Target: a PIN domain-containing protein from Candidatus Thermoplasmatota.

Target sequence: MELVIDANILFSALIKKGVTRELMLNDELNLFTPEYIIDEFFEHISEIENKIHSRKYPLVNVLEELLTESKLSIVPLDDIRPYIAEARKISPDLDDALYFAAALKLKCGIWSNDKKLKNQKYVDVYTTYDLIKML

Starting minibinder: EEEYEEAKRDFARLIRALAERHKSRARRYYSRENANLLERLLEGAERTDDLRELRRIFRAFIRYLQAFARELRRRRRARRRR

The two are predicted to dock like this:
């Protein structure tokens, strides 16, 4: 099953052990995220580090585990650029449009807990709860 | 601006920590060419003041980590089938 993830899914998996991290490591999920997620991560590093207040599992350890043990791929902006105009018709917000553009290019759904993304009919949107029921 | 520079330093520090942790774990499987390329990416991350350049460096580094992780998974599967 192929899914585009949003930044909040990644951040939730980094902050603590839980169902989000377990699902990201599930071998049945092939995960994708647009390159713009690096900019969001860059803007929120301090916030993320403060929330995982644990000397046993610093941010670098969790991030390496997710990058090496999950099937997460970062999609270059050049690859999704041809789909951005179509995606902006679905969602005018640029951040959301990048997730939709990646999903359109890859012909897959989006994993997001932002239920506003379900307010369109072109791309399937799964919450974490939806994924738990399906797997 | 000062928050931008602090975030830049934090990002560069994170990239270096990831690389050092990876080198420690990957010593057996790292080619000399891969090690040299990783060092050049780290040097670029330390010298640049440009967020766009840091993004490109981080993406390149992630690709190398994930290629190595795929090779490690192939080796684990081969050992389990014996």
């Amino acid at each position: 099953m192929e899914l585009v993830i949003d930044a909040n899914i990644l951040f939730s998996a980094l902050i603590k052990k839980g169902v989000t991290r377990e699902l990201m490591l599930n071998d049945e999920l092939n995960l994708f995220t647009p390159e713009y997620i690096i900019d969001e991560f860059f803007e929120h590093i301090s916030e993320i580090e403060n929330k995982i207040h644990s000397r046993k599992y610093p941010l670098v350890n969790v991030l390496e585990e997710l990058l090496t043990e999950s099937k997460l791929s970062i999609v270059p902006l050049d690859d999704i650029r041809p789909y951005i105009a179509e995606a902006r018709k679905i969602s005018p917000d640029l951040d959301d449009a990048l997730y939709f553009a990646a999903a359109l290019k890859l012909k897959c759904g989006i994993w997001s807990n932002d239920k506003k993304l379900k307010n369109q009919k072109y791309v399937d949107v799964y919450t974490t709860y939806d994924l738990i029921k399906m797997l | 601006e000062e928050e931008y520079e602090e975030a830049k330093r934090d990002f560069a520090r994170l990239i270096r920590a990831l690389a050092e942790r990876h080198k420690s774990r990957a010593r057996r499987y790292y080619s000399r060419e891969n090690a040299n390329l990783l060092e050049r990416l780290l040097e670029g991350a330390e010298r640049t003041d440009d967020l766009r350049e840091l993004r490109r460096i981080f993406r390149a580094f992630i690709r190398y980590l994930q290629a190595f992780a795929r090779e490690l998974r192939r080796r684990r599967r081969a050992r389990r089938r014996r």

All structures and binding outcomes described here were computed, and none was measured.

## Mutant 1

A7→P + F11→Y + R13→L + L54→Y left predicted binding essentially unchanged. On binder helix 1, Y11 kept F11's contact with the target's F42 but not with I38, and L13 gave up a salt bridge to the target's E49. P7 made no lasting contact, and Y54 only grazed F42. A new salt bridge from binder R25 to target E69 may have offset the losses. The starting design remained the incumbent.

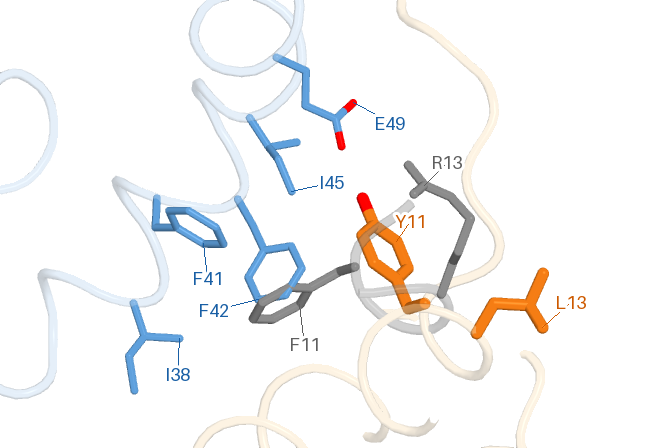
F11→Y and R13→L near target I38, F41, F42, I45 and E49, with old side chains gray, new ones orange and target residues blue. Here and below, any dashes link polar atoms that lie close in one sampled model; some don't hold up in repeat predictions, and the text doesn't count them.

## Mutant 2

A17→H scored below the incumbent. The small alanine had rested against the target's V60, and with histidine there the complex could not be modelled reliably. The ring may have been too bulky for so close an approach.

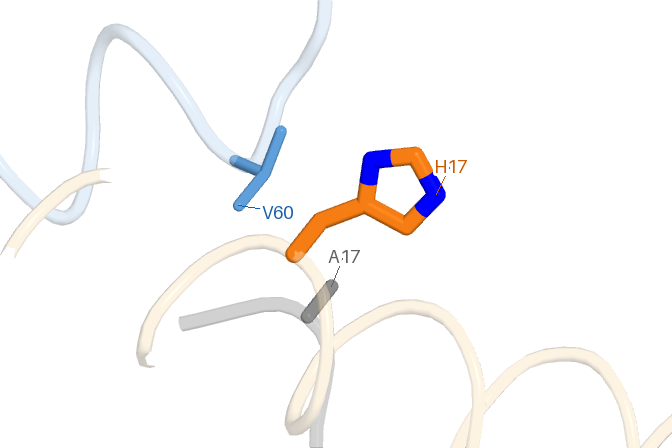
A17→H beside target V60.

## Mutant 3

With E1→M + R55→K, predicted affinity was higher, and this mutant became the incumbent. On binder helix 3, K55 preserved the arginine's salt bridge to the target's D39 and also lay against I38 and D39. Position 1 had no stable contact before or after, making the lysine the likelier contributor, though it was not tested alone.

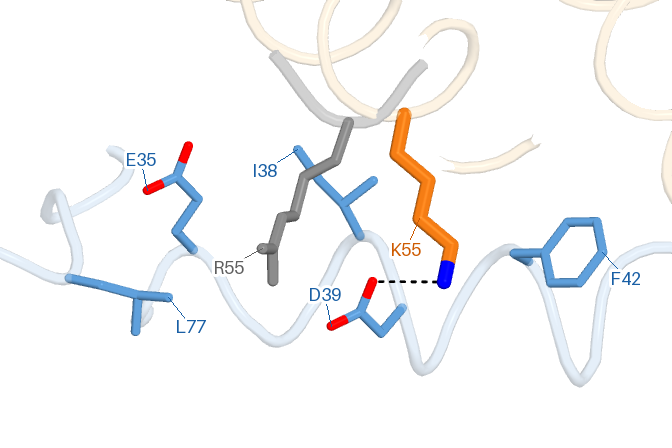
R55→K with target E35, I38, D39, F42 and L77.

## Mutant 4

Q66→N + R79→G was inferior by the score. Binder Q66 had hydrogen-bonded to the target backbone at L67 and L72, whereas the shorter asparagine only brushed this region. Binder I62 also lost contact with the target's L67, and binder R73 shifted its backbone bond from T68 to S70. Position 79 stayed off the interface, although glycine could have loosened the helix.

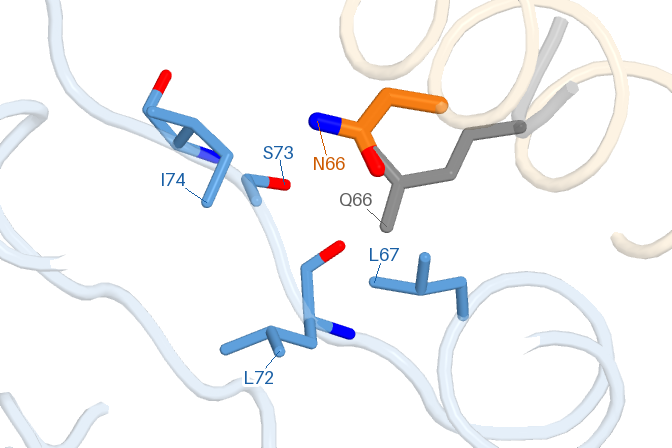
Q66→N near target L67, L72, S73 and I74.

## Mutant 5

Q66→L greatly reduced predicted binding, and no dependable binding mode emerged. Leucine is close to glutamine in size but its side chain cannot hydrogen-bond, which suggests that the exposed target backbone at L67 and L72 needed a polar partner.

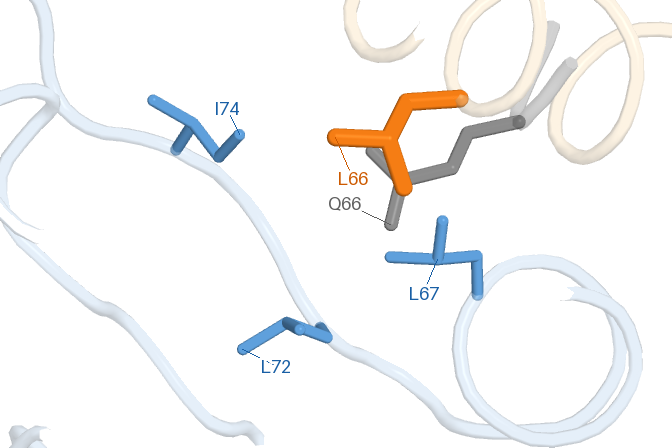
Q66→L near target L67, L72 and I74.

## Mutant 6

F58→L + A69→L scored far below the incumbent, and the binder's placement became uncertain. The F58 ring had covered the target's I38 and F41, while A69 had touched T68. Both swaps kept hydrophobic character, so shape may have been the problem, but their effects could not be separated.

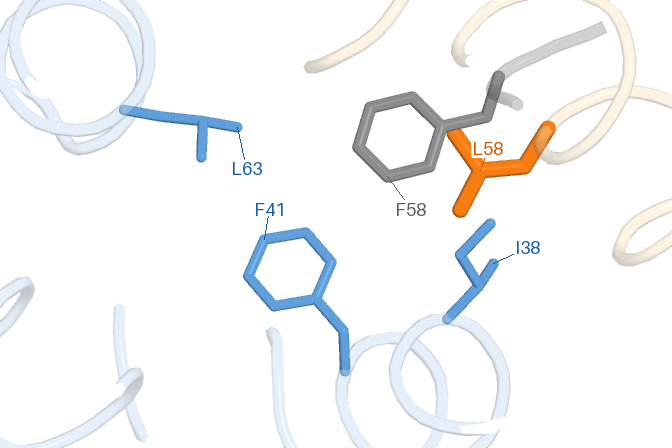
F58→L with target I38, F41 and L63.

## Mutant 7

After F11→Y + R59→W, predicted affinity was about the same, and neither swap was kept. Y11 contacted the target's I38 and F42, where F11 had contacted F42 and I45. W59 gave up the arginine's salt bridge to the target's E35, but stayed against E35 and I38 and reached I74 and P76. Added nonpolar contact may have balanced the lost charge pair.

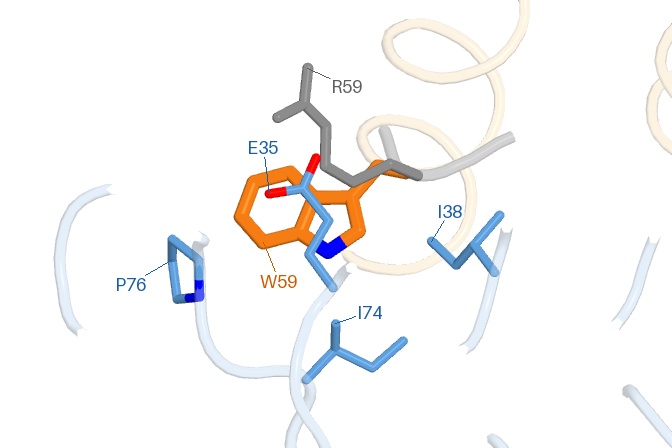
R59→W with target E35, I38, I74 and P76.

## Mutant 8

D10→M scored level with the incumbent and was not carried forward. The aspartate's hydrogen bond to the target's S46 gave way to methionine packing along I45, S46 and E49, while binder L18 lost touch with the target's L63. The exchange appeared to be an even one.

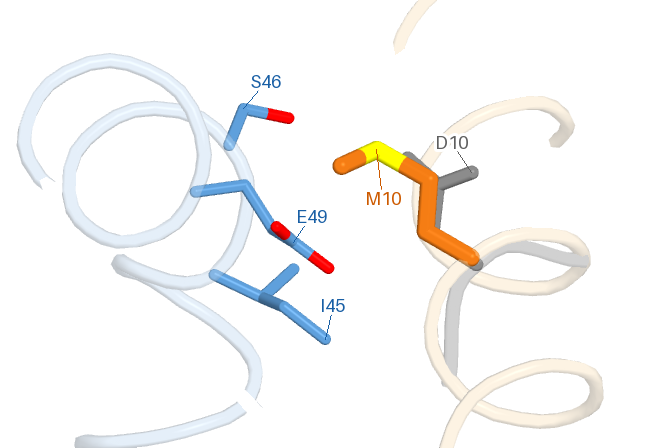
D10→M alongside target I45, S46 and E49.

## Mutant 9

K55→I made the modelled interaction much weaker, leaving no trustworthy docked structure. Lysine had offered a long carbon chain to the target's I38 and a positive tip to D39. Short, branched and uncharged, isoleucine could not form the salt bridge that arginine and lysine had both made, a plausible cause of the drop.

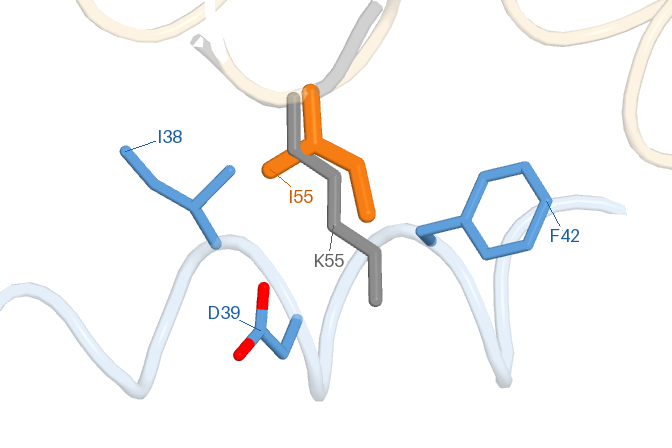
K55→I near target I38, D39 and F42.

## Mutant 10

A7→K + D10→Y + R59→F + A69→M improved predicted binding, and all four swaps entered the incumbent. A7 had touched only the target's F42, but K7 extended over F42, E43 and I45 and hydrogen-bonded to the E43 backbone. Y10 traded the bond to the target's S46 for one to E49 and lay against I45 and E49.

On helix 3, F59 dropped the salt bridge and spanned the target's E35, I38, I74 and P76, while M69 kept the contact with T68. Broader coverage probably helped, but no swap could be credited individually. Tryptophan at 59 had reached the same residues in mutant 7 without a net gain.

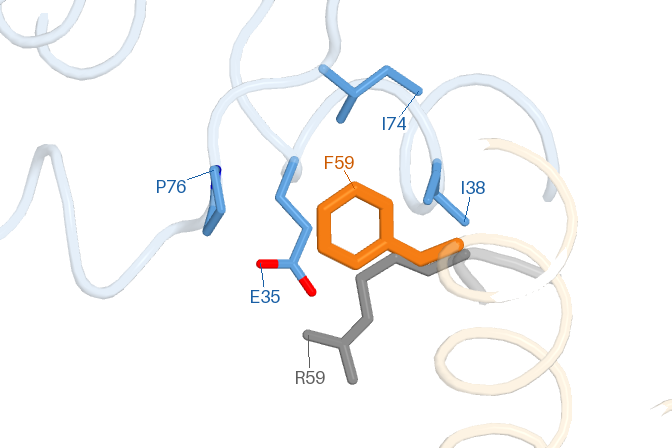
R59→F with target E35, I38, I74 and P76.

## Mutant 11

Predicted affinity was lower for K8→L + A17→E + H22→I + R63→L. E17 still met the target's V60, now placing a charge beside a nonpolar side chain. L8 and I22 remained marginal to the interface, and L63 lost the arginine's faint contact with the target's P76. Binder Y4, K7 and F58 also lost contact with the target's F42, E43 and I38, respectively, so the cost may have been spread out.

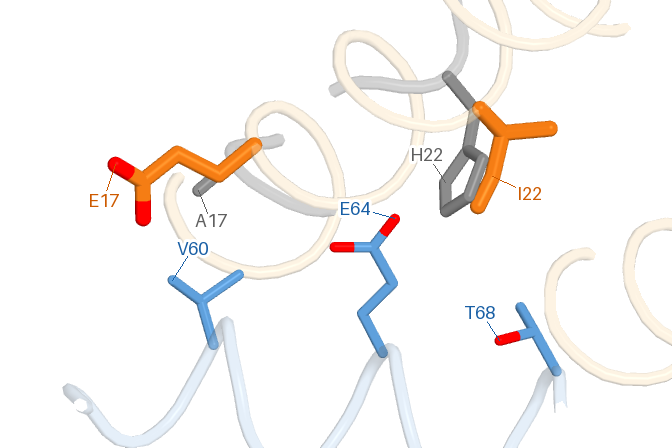
H22→I and A17→E near target V60, E64 and T68.

## Mutant 12

K8→V + F11→M + L18→N + Q66→W was far inferior by the score and gave no reliable complex. Binder F11 had packed against the target's F41, F42 and I45, and L18 against V60, L63 and E64. The swaps removed the ring from the first site, made the second polar, and replaced the backbone-binding Q66 with a bulky indole. Any of these could have mattered more than the change at the peripheral K8.

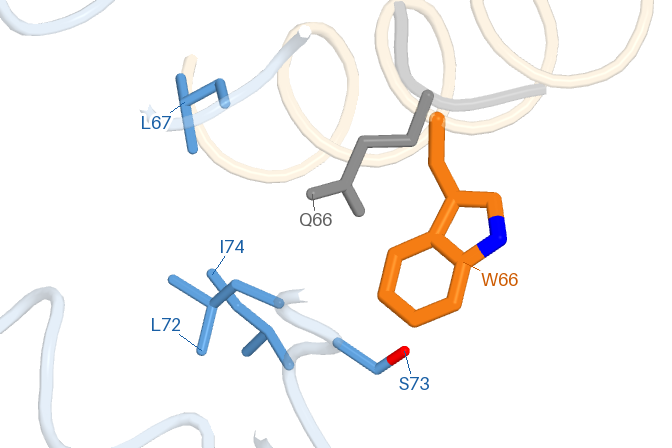
Q66→W, laid onto the earlier design's pose, near target L67, L72, S73 and I74.

## Mutant 13

With I62→L, the modelled interaction got stronger, and the mutant took over as incumbent. Leucine kept the contacts with the target's L67 and I74 and added I38. Neighbouring binder R63 now lay against the target's I74 and P76 and hydrogen-bonded to the I74 backbone, although binder K7 no longer packed against E43. Moving the side-chain branch outward apparently suited this hydrophobic patch.

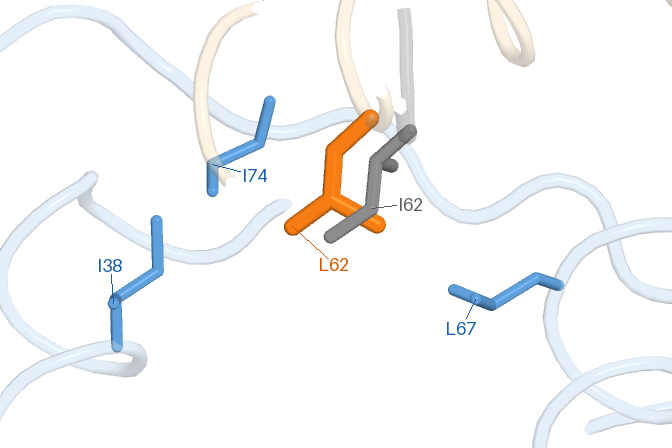
I62→L among target I38, L67 and I74.

## Mutant 14

Q66→N left predicted binding about unchanged, and glutamine was retained. In the current incumbent, Q66 touched the target's S73 and hydrogen-bonded to the I74 backbone. Asparagine did both and also bonded to the L72 backbone. Unlike in mutant 4, the shorter amide reached its partners, so its fit seemed to depend on the rest of the binder.

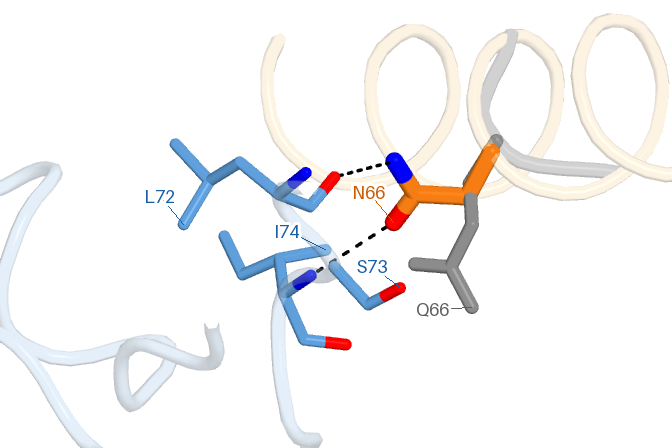
Q66→N beside target L72, S73 and I74.

## Mutant 15

A17→E + F61→V scored below the incumbent. E17 stayed against the target's V60, but binder R21 lost its packing against N61 and E64, and binder R63 its bond to the I74 backbone. Position 61 had no lasting target contact, though a smaller residue could have disturbed the binder's own packing. Glutamate at 17 had again accompanied a decline, without being tested alone.

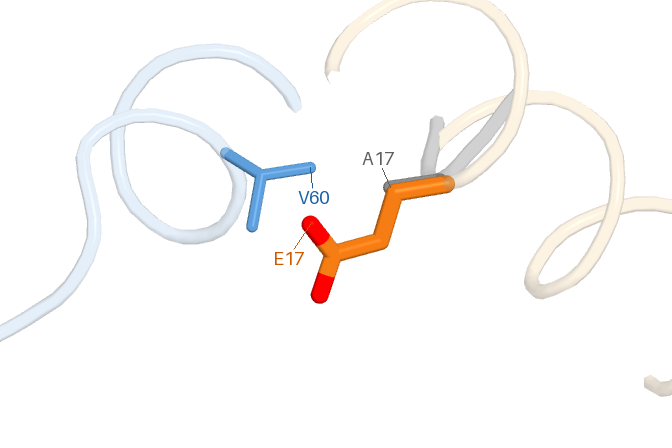
A17→E beside target V60.

## Mutant 16

Predicted binding was sharply reduced by F11→G + E20→R + R25→Q + R63→L. Glycine vacated the ring's site on the target's F41, F42 and I45, and nearby binder Y4 and K7 lost contacts there too. Q25 gave up the salt bridge to the target's E64, and L63 no longer engaged I74 or P76. Position 20 remained off the interface. With so much removed, no single cause could be assigned.

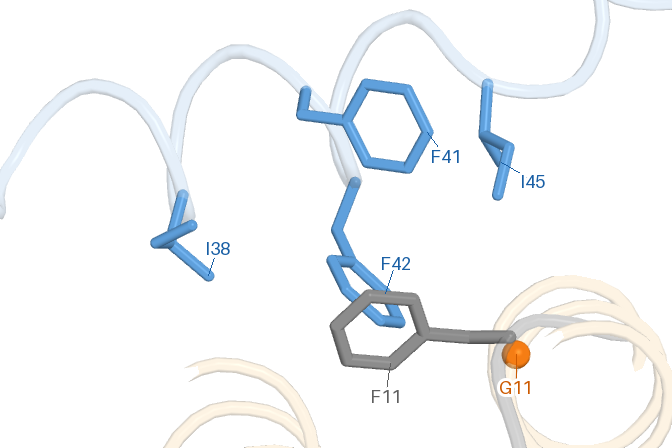
F11→G near target I38, F41, F42 and I45.

## Mutant 17

R25→Q + Q66→N lowered predicted affinity. N66 bonded to the target backbone as in mutant 14, while neutral Q25 lost the salt bridge to the target's E64. Binder R63 also stopped packing against I74. Since Q66→N alone had made little difference on this incumbent, the comparison pointed to R25→Q, probably through the missing charge pair.

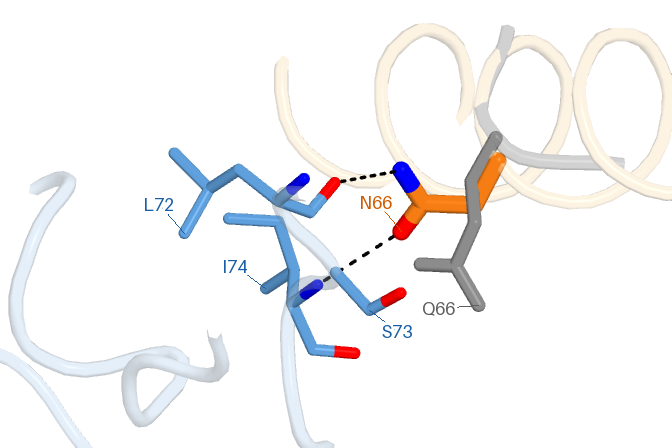
Q66→N with target L72, S73 and I74.

## Mutant 18

The modelled interaction got much weaker with K8→L + R21→Q + R25→Q + Q66→N. Q21 kept a hydrogen bond to the target's N61, but neither it nor Q25 could form a salt bridge with E64. N66 bonded only to the L72 backbone, binder R63 came away from the target's I74, and L8 gained contact with F42. The larger drop than in mutant 17 was consistent with E64 losing both arginine partners, although K8→L could have contributed.

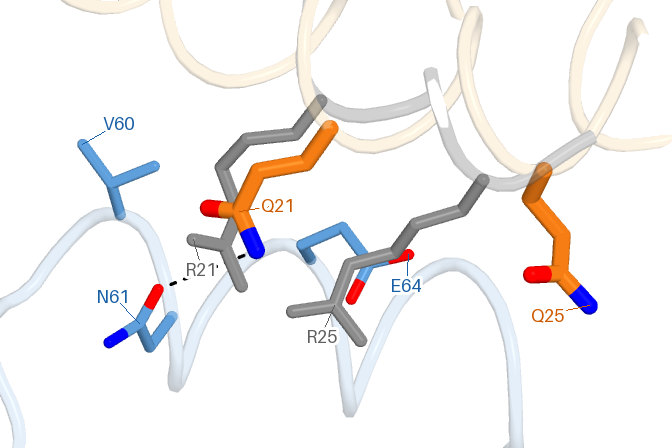
R21→Q and R25→Q near target V60, N61 and E64.

## Mutant 19

K7→V + F59→D scored far below the incumbent, and its position on the target was unresolved. Valine could not reproduce K7's hydrogen bonds to the target backbone at F42 and E43. Aspartate replaced the ring covering the target's I38, I74 and P76 with a negative charge near E35. Either change could explain the result.

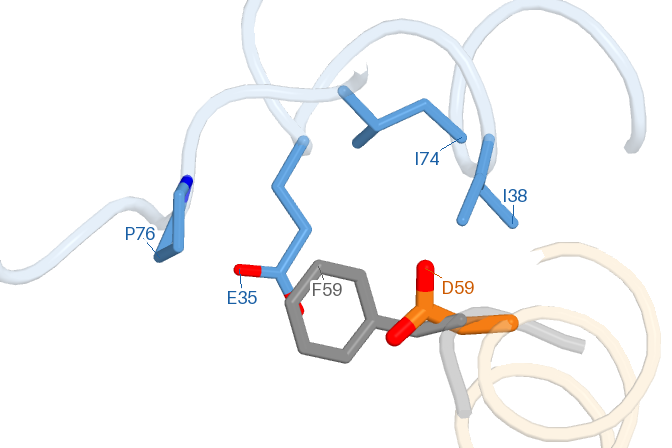
F59→D near target E35, I38, I74 and P76.

## The final design

Mutant 13 was the best overall, scoring far above the starting design with a confidently modelled interface. It carried E1→M + A7→K + D10→Y + R55→K + R59→F + I62→L + A69→M.

Final sequence: MEEYEEKKRYFARLIRALAERHKSRARRYYSRENANLLERLLEGAERTDDLRELKRIFFAFLRYLQAFMRELRRRRRARRRR

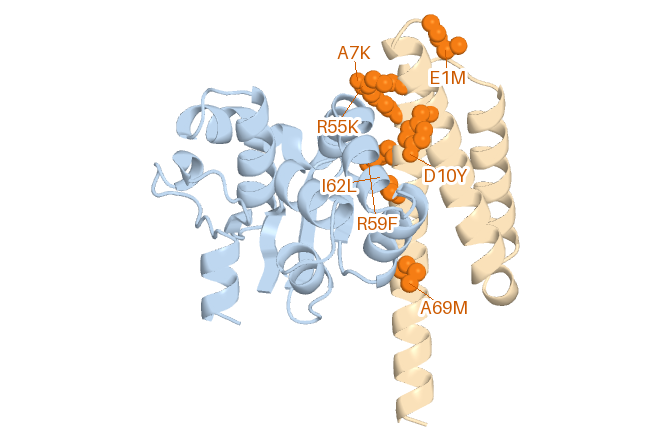
The whole final complex, with the target pale blue, the binder pale orange and side chains that differ from the start as orange spheres.

## What the target wants

The predictions favored a hydrophobic centre supplied by binder helices 1 and 3. Binder F11, L14, L18 and F58 covered the target's I38, F41, F42, I45, V60 and L63. Leucine was preferred to isoleucine at 62, against the target's I38, L67 and I74. The best design also had aromatics at 10 and 59, lysine at 7 and methionine at 69, though these were favored only as a group.

Around that centre, the predictions favored a long, positive side chain at binder 55 for the target's D39, and arginines at 21 and 25 for E64. Position 66 suited an amide able to bond to the target backbone around L72 to I74, with R63 bonding alongside it. Position 17 did best as a small alanine against the target's V60.

The clearest swaps to avoid, each reducing predicted binding alone, were isoleucine at 55, leucine at 66 and histidine at 17. Combined swaps also argued against neutralizing 25 or 21, removing the rings at 11 or 58, making 18 polar, and placing an acid at 17 or 59.